The target was a Roadblock/LAMTOR2 domain-containing protein from Xanthomonadaceae.

Target sequence: MDDAQDHFIELLAQLIARANRMLADGRSVPPLGLMLMRDGSVEVSIAADAGEDQLPELLDGLQASLSDRAMHEDAVASCIAYADGDGERIIALLENREHWCATALLPVAGDPPAVDGEAITIEDGGLHVFPASH

Starting minibinder sequence: QLTVKIFHLLLDDDDDDDDHHHHHHDHHDKFTLRLFLFRLLAYVEALEIVEDAENYSIRFELEGNRLIVYIYVDGEIIEFEIELPQ

A model of the two together, with the target as the first chain:
Amino acid sequence: MDDAQDHFIELLAQLIARANRMLADGRSVPPLGLMLMRDGSVEVSIAADAGEDQLPELLDGLQASLSDRAMHEDAVASCIAYADGDGERIIALLENREHWCATALLPVAGDPPAVDGEAITIEDGGLHVFPASH
Amino acid sequence: QLTVKIFHLLLDDDDDDDDHHHHHHDHHDKFTLRLFLFRLLAYVEALEIVEDAENYSIRFELEGNRLIVYIYVDGEIIEFEIELPQ
């Protein structure tokens, strides 16, 4: 299925479920990479262990890793996610192999904190992961 | 040569094609975004149900104004429905 809506729903749902689990445990959400595979599975990469690296370096590493994975035809869509605003929201950079792109803004609210699904917004995205092929 | 496809424009339904200069700021057509978010949140709820299972699959079926969610986990089928806003 090549529908960008279905790709991004699956990636965002996996992201939100994982983020809510971490937040319920009192943890912050680390930078995450998610890759949707043609068989419906989602591969997760976490850039969490090194307290020395800064956010830009962690995101560069995730992008490089996902771009490497995207050279394989079984990868169909990706998400790079990170916390922003002292953890008050999660930014999700969405892209698929057909170059549909979006940025999802996922506000975090409540006690315990969780993604506020009614406040999610979608903005323009960009190309970060999948090859241009031309 | 590189073409970027802007996803949030896909969420704005073109069936109202009103005068072409409103730049997707016309809020009368936010129904498509609401449906996308509704499907998203239904999927999240399904994932919460299977949280501890190692093998599962989740399927959706849209019947009219109802989203039917099927969760296949541990040899069982869990089914629930969510009525979409009109």
């Amino acid at each position: 299925m090549d529908d960008a809506q279905d790709h991004f729903i699956e990636l965002l749902a996996q992201l939100i479920a994982r983020a809510n689990r971490m937040l319920a445990d009192g943890r912050s959400v680390p930078p995450l990479g998610l890759m949707l595979m043609r068989d419906g599975s989602v591969e997760v990469s976490i850039a969490a262990d090194a307290g020395e690296d800064q956010l830009p370096e962690l995101l560069d590493g995730l992008q490089a890793s996902l771009s490497d994975r995207a050279m394989h035809e079984d990868a169909v869509a990706s998400c790079i996610a990170y916390a922003d605003g002292d953890g008050e929201r999660i930014i999700a950079l969405l892209e698929n192999r057909e170059h549909w792109c979006a940025t999802a803004l996922l506000p975090v609210a409540g006690d315990p904190p969780a993604v506020d699904g009614e406040a999610i917004t979608i903005e323009d995205g960009g190309l970060h992961v999948f090859p241009a092929s031309h | 040569q590189l073409t970027v496809k802007i996803f949030h424009l896909l969420l704005d339904d073109d069936d109202d094609d009103d005068d072409h200069h409103h730049h997707h700021h016309d809020h009368h057509d936010k129904f498509t975004l609401r449906l996308f978010l509704f499907r998203l949140l239904a999927y999240v709820e399904a994932l919460e149900i299977v949280e501890d299972a190692e093998n599962y699959s989740i399927r959706f079926e849209l019947e009219g104004n109802r989203l039917i969610v099927y969760i296949y986990v541990d040899g069982e089928i869990i089914e629930f429905e969510i009525e979409l806003p009109q």

All structures and binding effects here came from computation, not from experiment.

The first mutant combined Ile6Ser, His8Leu, Asp14Glu and Leu40Val. The binder's Ile6 had only grazed the target, and its Asp14 had no lasting partner. His8 had touched target Ile122 and Glu123 and hydrogen-bonded to Asp124, while Leu40, in the binder's helix, had met target Ile9, Leu12, Ala13 and Ile16. Predicted affinity increased, and all four edits were kept. Ser6 took over the hydrogen bond to target Asp124, Val40 covered just Ile9 and Leu12, and binder Phe36 reached target Phe8. A small hydroxyl probably suited the acidic partner better than isoleucine had, though no edit was tested alone.

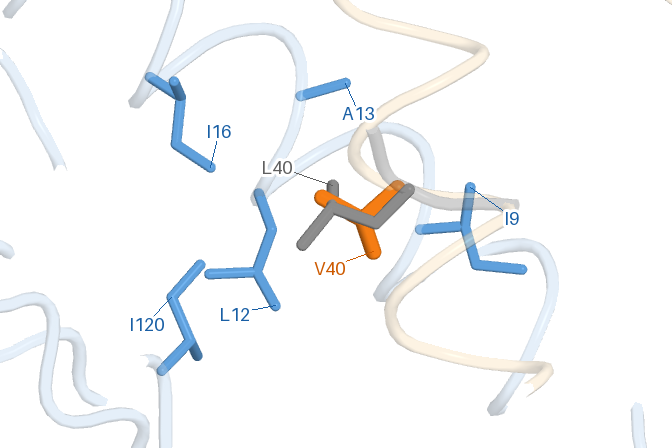
Leu40Val beside target Ile9, Leu12, Ala13 and Ile16, with the old side chain gray, the new one orange and target residues blue. Here and below, any dashes link polar atoms that lie close in one sampled model; the discussion ignores those that don't recur across predictions.

Lys5Tyr, Phe36Tyr, Tyr43His and Val44Tyr came next. Binder Lys5 had bonded to the backbone of target Glu98, His99 and Cys101, and the other three had lined the target helix from Gln5 to Ile16. The modelled interaction became far weaker than in the best design so far. No reliable pose emerged, so crowding by the larger tyrosines remained a guess.

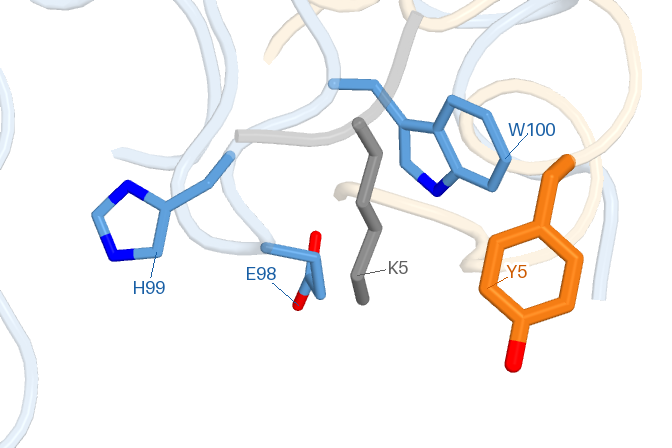
Lys5Tyr, overlaid on the earlier pose, near target Glu98, His99 and Trp100.

Leu2Ile was paired with Arg39Asn. Leu2 had rested on target Leu127 and Ala132, and Arg39 on target Ile9, with a hydrogen bond to Gln5. Predicted affinity decreased. Ile2 traded target Leu127 for His99, and Asn39 kept only Ile9. Either the shifted packing or a short polar residue beside that hydrophobic side chain may have been responsible.

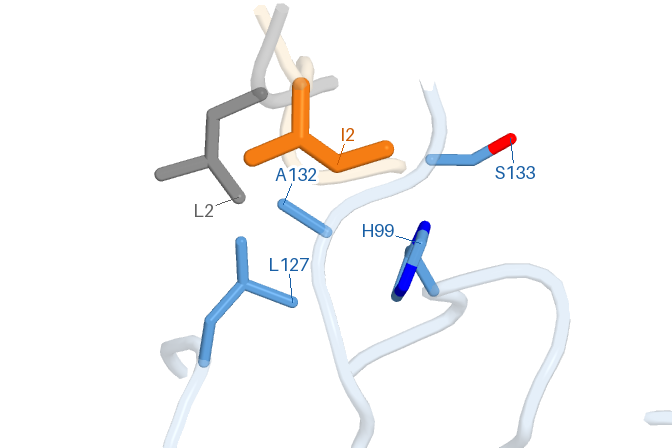
Leu2Ile with target His99, Leu127 and Ala132.

Leu8Met altered a binder loop residue lying against target Ile122 and Glu123. Predicted affinity was essentially unchanged, so leucine stayed. Met8 retained only Ile122, and binder Glu14 gained a hydrogen bond to target Gln5. The position seemed tolerant of another flexible hydrophobic residue.

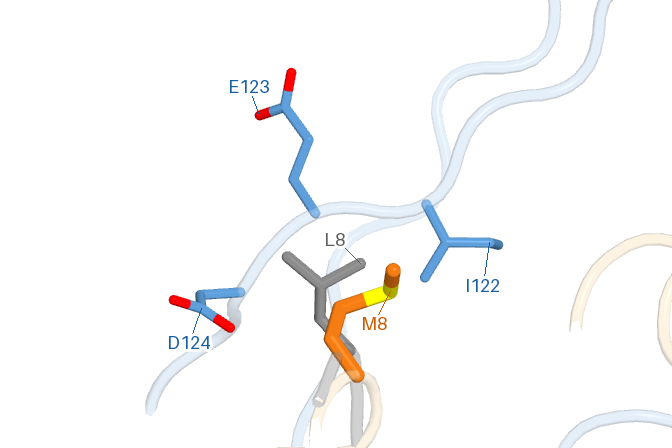
Leu8Met beside target Ile122, Glu123 and Asp124.

Another mutant joined Leu8Met to Leu2Phe, Phe36Ile and Arg39Leu. Binder Phe36 had nestled among target Gln5, Phe8, Ile9 and Leu12, while the other sites had the partners already described. The modelled interaction weakened. Phe2 and Met8 preserved their sites' contacts, but Ile36 missed target Phe8 and Leu12, and Leu39 could not hydrogen-bond to Gln5. Losing the ring's reach at position 36 was a plausible cause, although it was not isolated.

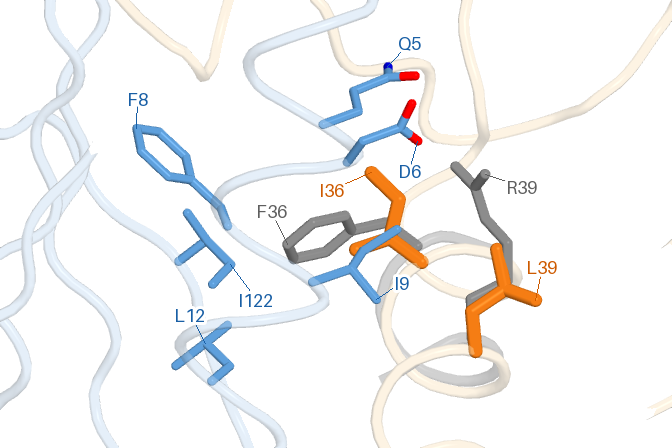
Phe36Ile and Arg39Leu facing target Gln5, Phe8, Ile9 and Leu12.

Leu8Arg and Val40Ile changed the leucine on target Ile122 and Glu123 and the valine on target Ile9 and Leu12. The pair left predicted affinity about level and was not kept. Arg8 formed a salt bridge with target Asp124 and Ile40 added Ala13, but binder Leu33 left target Ile122. These shifts may have cancelled out, and salt bridges often repay little more than the cost of shedding water.

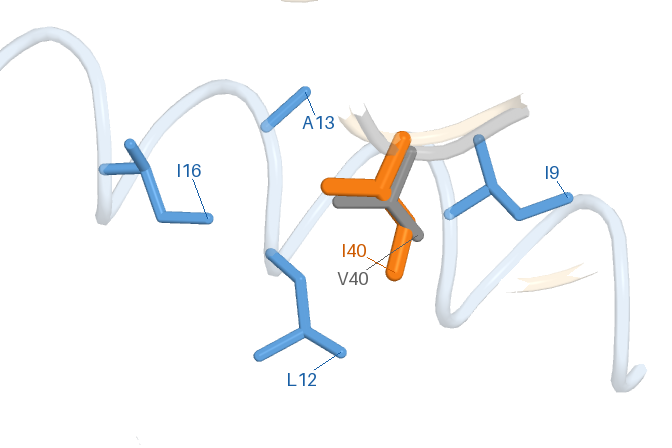
Val40Ile against target Ile9, Leu12, Ala13 and Ile16.

Arg39Tyr, on its own, replaced the arginine that touched target Ile9 and bonded to Gln5. The modelled interaction grew stronger, making this the best design so far. Tyr39 stayed on Ile9, while target Gln5 acquired a backbone hydrogen bond from binder Leu10 and contact with binder Phe31. The ring possibly made a better cover for Ile9 while freeing Gln5 for other partners.

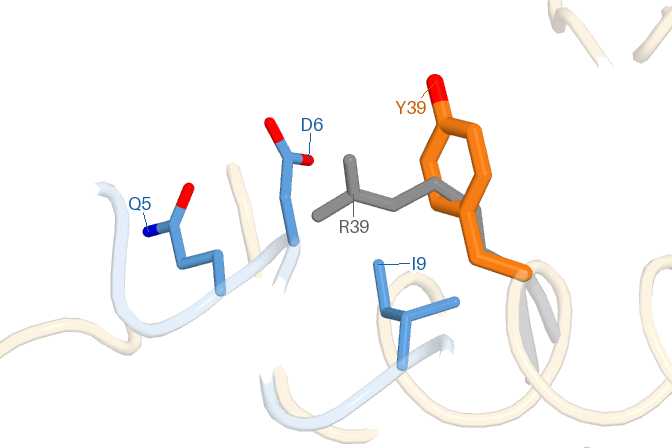
Arg39Tyr near target Gln5, Asp6 and Ile9.

Phe7Ile removed a binder ring seated among target Ala4, Gln5, Phe8 and Ala102. This single edit decreased predicted affinity. Ile7 kept those neighbours and the backbone hydrogen bond to target Cys101, so its contacts did not explain the loss. A broad aromatic side chain probably filled the space more completely.

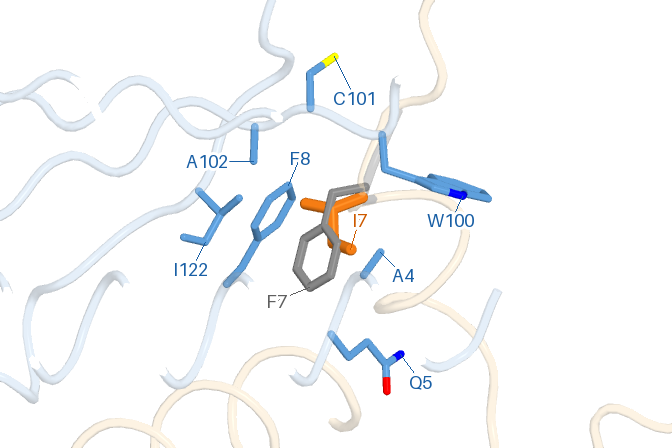
Phe7Ile among target Ala4, Gln5, Phe8 and Ala102.

Leu2Lys, Val4Leu, Phe31Leu and Leu47Gly were made together. On the target, Leu2 had contacted His99, Leu127 and Ala132; Val4, Cys101 and Leu127; Phe31, Gln5; and Leu47, Ala13, Gln14 and Ala17. Predicted affinity decreased sharply, and the binder could not be placed with confidence. A charge on a largely nonpolar patch and a helix-loosening glycine were both possible causes.

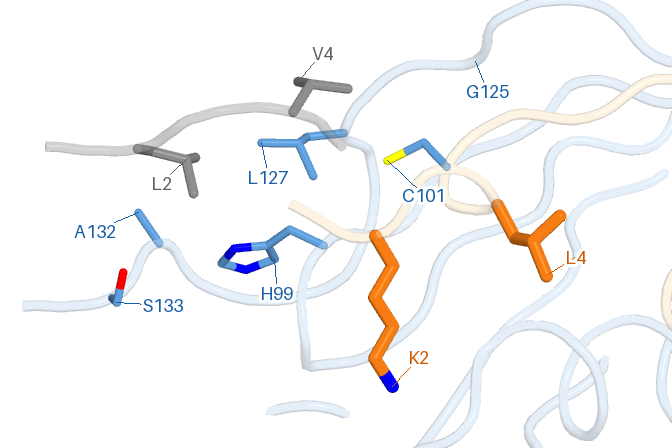
Val4Leu and Leu2Lys, overlaid on the earlier pose, near target His99, Cys101, Leu127 and Ala132.

Thr3Arg and Phe38Tyr involved a threonine that brushed target His99 and a phenylalanine with no consistent target contact. The result was a stronger modelled interaction, and both edits were carried forward. Arg3 still only brushed His99 and Tyr38 found no partner, leaving the gain unexplained by contacts.

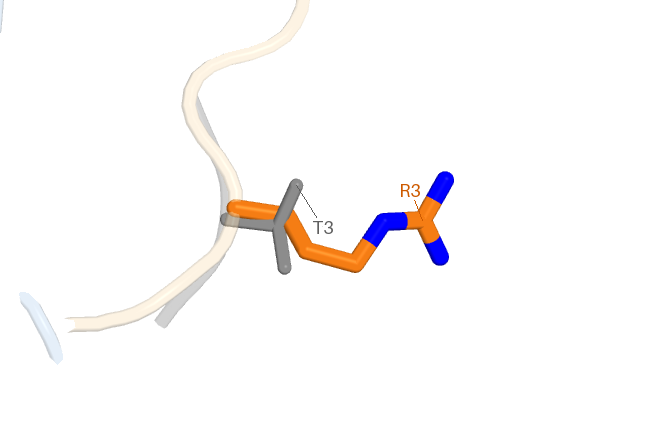
Thr3Arg, with no target residue near enough to be drawn.

Phe7Leu and Phe36Leu replaced two binder rings that both touched target Phe8. A large decrease in predicted affinity followed. Leu7 lost target Ala4, and Leu36 gave up Phe8 and Leu12 while picking up Gln5. A hydrogen bond from binder Tyr56 to target Gln14 also disappeared. As with the isoleucines tried at these sites, hydrophobicity apparently could not substitute for aromatic size and shape.

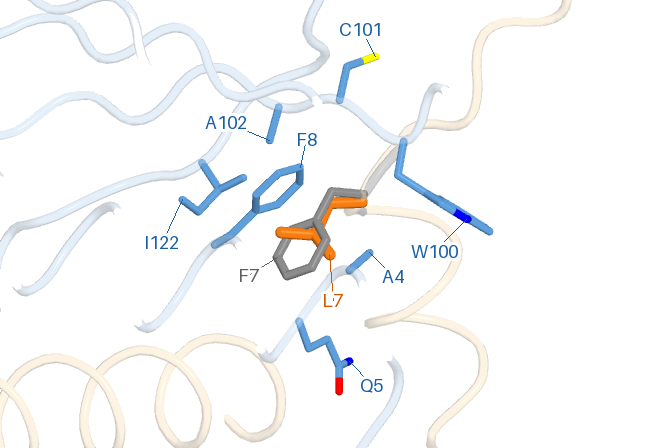
Phe7Leu among target Ala4, Gln5, Phe8 and Ala102.

Val4Pro and Val44Thr changed one valine lying on target Cys101 and Leu127 and another on target Ala13 and Ile16. The modelled interaction held roughly steady, and the valines stayed. Both replacements kept those partners, and Thr44 added target Ala17. Their similarity to valine in size probably made them acceptable.

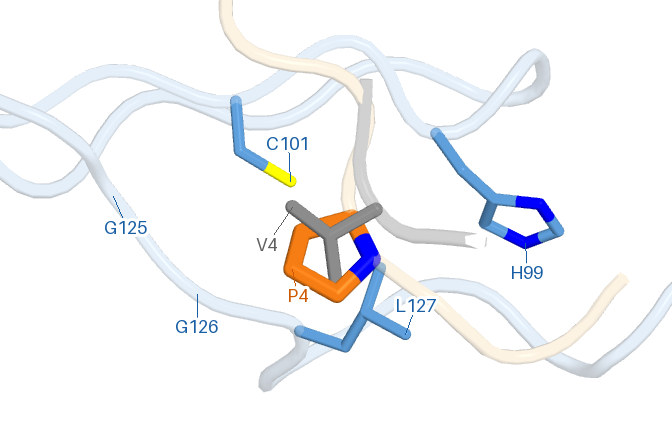
Val4Pro beside target His99, Cys101 and Leu127.

The next mutant carried Gln1Pro, Lys5Ser, Phe31Arg and Leu41Lys. Gln1 had skimmed target Ser133, and Lys5 had stretched across target His99 and Trp100 to bond with the Glu98 backbone. Phe31 had met target Met1 and Gln5, and Leu41 target Gly117. Predicted affinity decreased, even though Arg31 hydrogen-bonded to target Gln5 and Lys41 formed a salt bridge with Glu118. Ser5 preserved the backbone pairing but lost the Glu98 bond and His99 packing, which may have outweighed those additions.

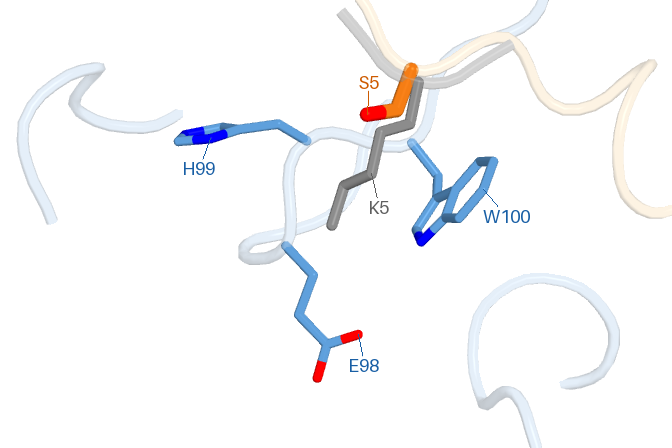
Lys5Ser with target Glu98, His99 and Trp100.

Lys5Ser was also tried with Arg3Pro, Ile71Val and Tyr72Asp. Lys5 had the partners just described, Arg3 had lightly touched target His99, and the two binder strand residues had no persistent target contact. The modelled interaction got weaker. Ser5 again lost its reach to target Glu98, and binder Val4 slipped off Cys101. The repeat suggested that lysine's length and amino group mattered, though the other edits could have disturbed the binder's shape.

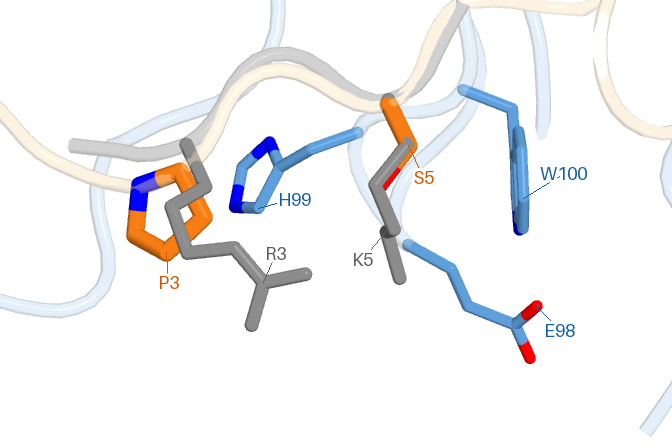
Lys5Ser and Arg3Pro near target Glu98, His99 and Trp100.

Phe36Val, Val40Ala, Tyr43Lys and Leu47Gln ran along one face of the binder's helix. That face had covered the target helix from Phe8 to Ala17, with Tyr43 hydrogen-bonding to target Glu10. Predicted affinity decreased greatly, and no dependable pose was found. Smaller or more polar side chains had presumably stripped away much of the hydrophobic surface between the helices.

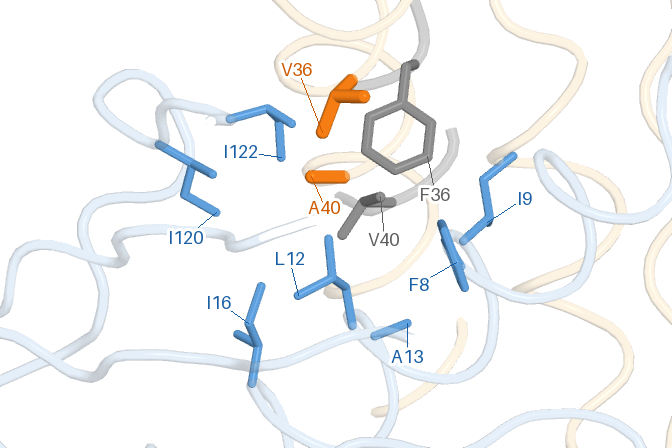
Phe36Val and Val40Ala, overlaid on the earlier pose, facing target Phe8, Ile9, Leu12 and Ala13.

Ser6His, Phe31Leu, Leu47Ala and Asp52Ser formed another mutant. Ser6 had bonded to target Asp124, Phe31 had touched target Met1 and Gln5, Leu47 had covered target Ala13, Gln14 and Ala17, and Asp52 had grazed target Arg21. The modelled interaction was much weaker. His6 met Asp124 without a hydrogen bond, and Ala47 scarcely reached Ala17. Leu31 gained a backbone hydrogen bond to target Gln5 as binder Leu10 lost its own. The losses at positions 6 and 47 were likely contributors but could not be separated.

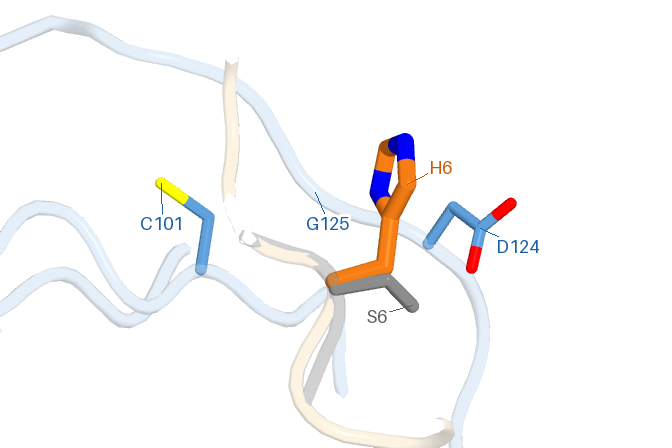
Ser6His beside target Cys101, Asp124 and Gly125.

The best design overall carried Thr3Arg, Ile6Ser, His8Leu, Asp14Glu, Phe38Tyr, Arg39Tyr and Leu40Val. Its predicted affinity was far higher than the starting design's, and its interface was modelled with confidence.

Final sequence: QLRVKSFLLLLDDEDDDDDHHHHHHDHHDKFTLRLFLYYVLAYVEALEIVEDAENYSIRFELEGNRLIVYIYVDGEIIEFEIELPQ

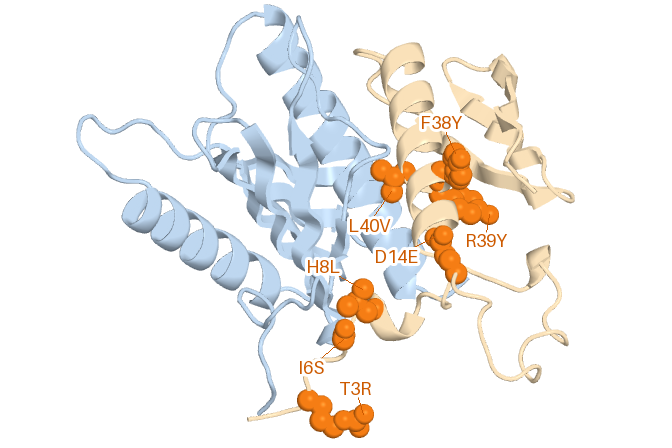
The final complex, with the target pale blue, the binder pale orange and side chains that differ from the start as orange spheres.

The predictions favored a binder that paired a loop with the target's His99 to Ala102 strand and laid a helix along the target's Phe8 to Ala17. In the loop, they preferred an aromatic Phe7 and, on the evidence of combined edits, a long Lys5 reaching target Glu98 and a small Ser6 bonding to target Asp124. Binder position 8 accepted varied side chains and position 4 a compact proline, while no mutant replacing Leu2 did as well.

In the binder's helix, the predictions favored aromatic residues at 36 and 39, valine or isoleucine at 40, a valine-sized residue at 44, and retention of Tyr43 and Leu47, with only Tyr39 tested alone. They argued against swapping the rings at 7 and 36 for aliphatic side chains, shortening Lys5, or thinning the helix's hydrophobic face. Mutants that added salt bridges brought no predicted gain.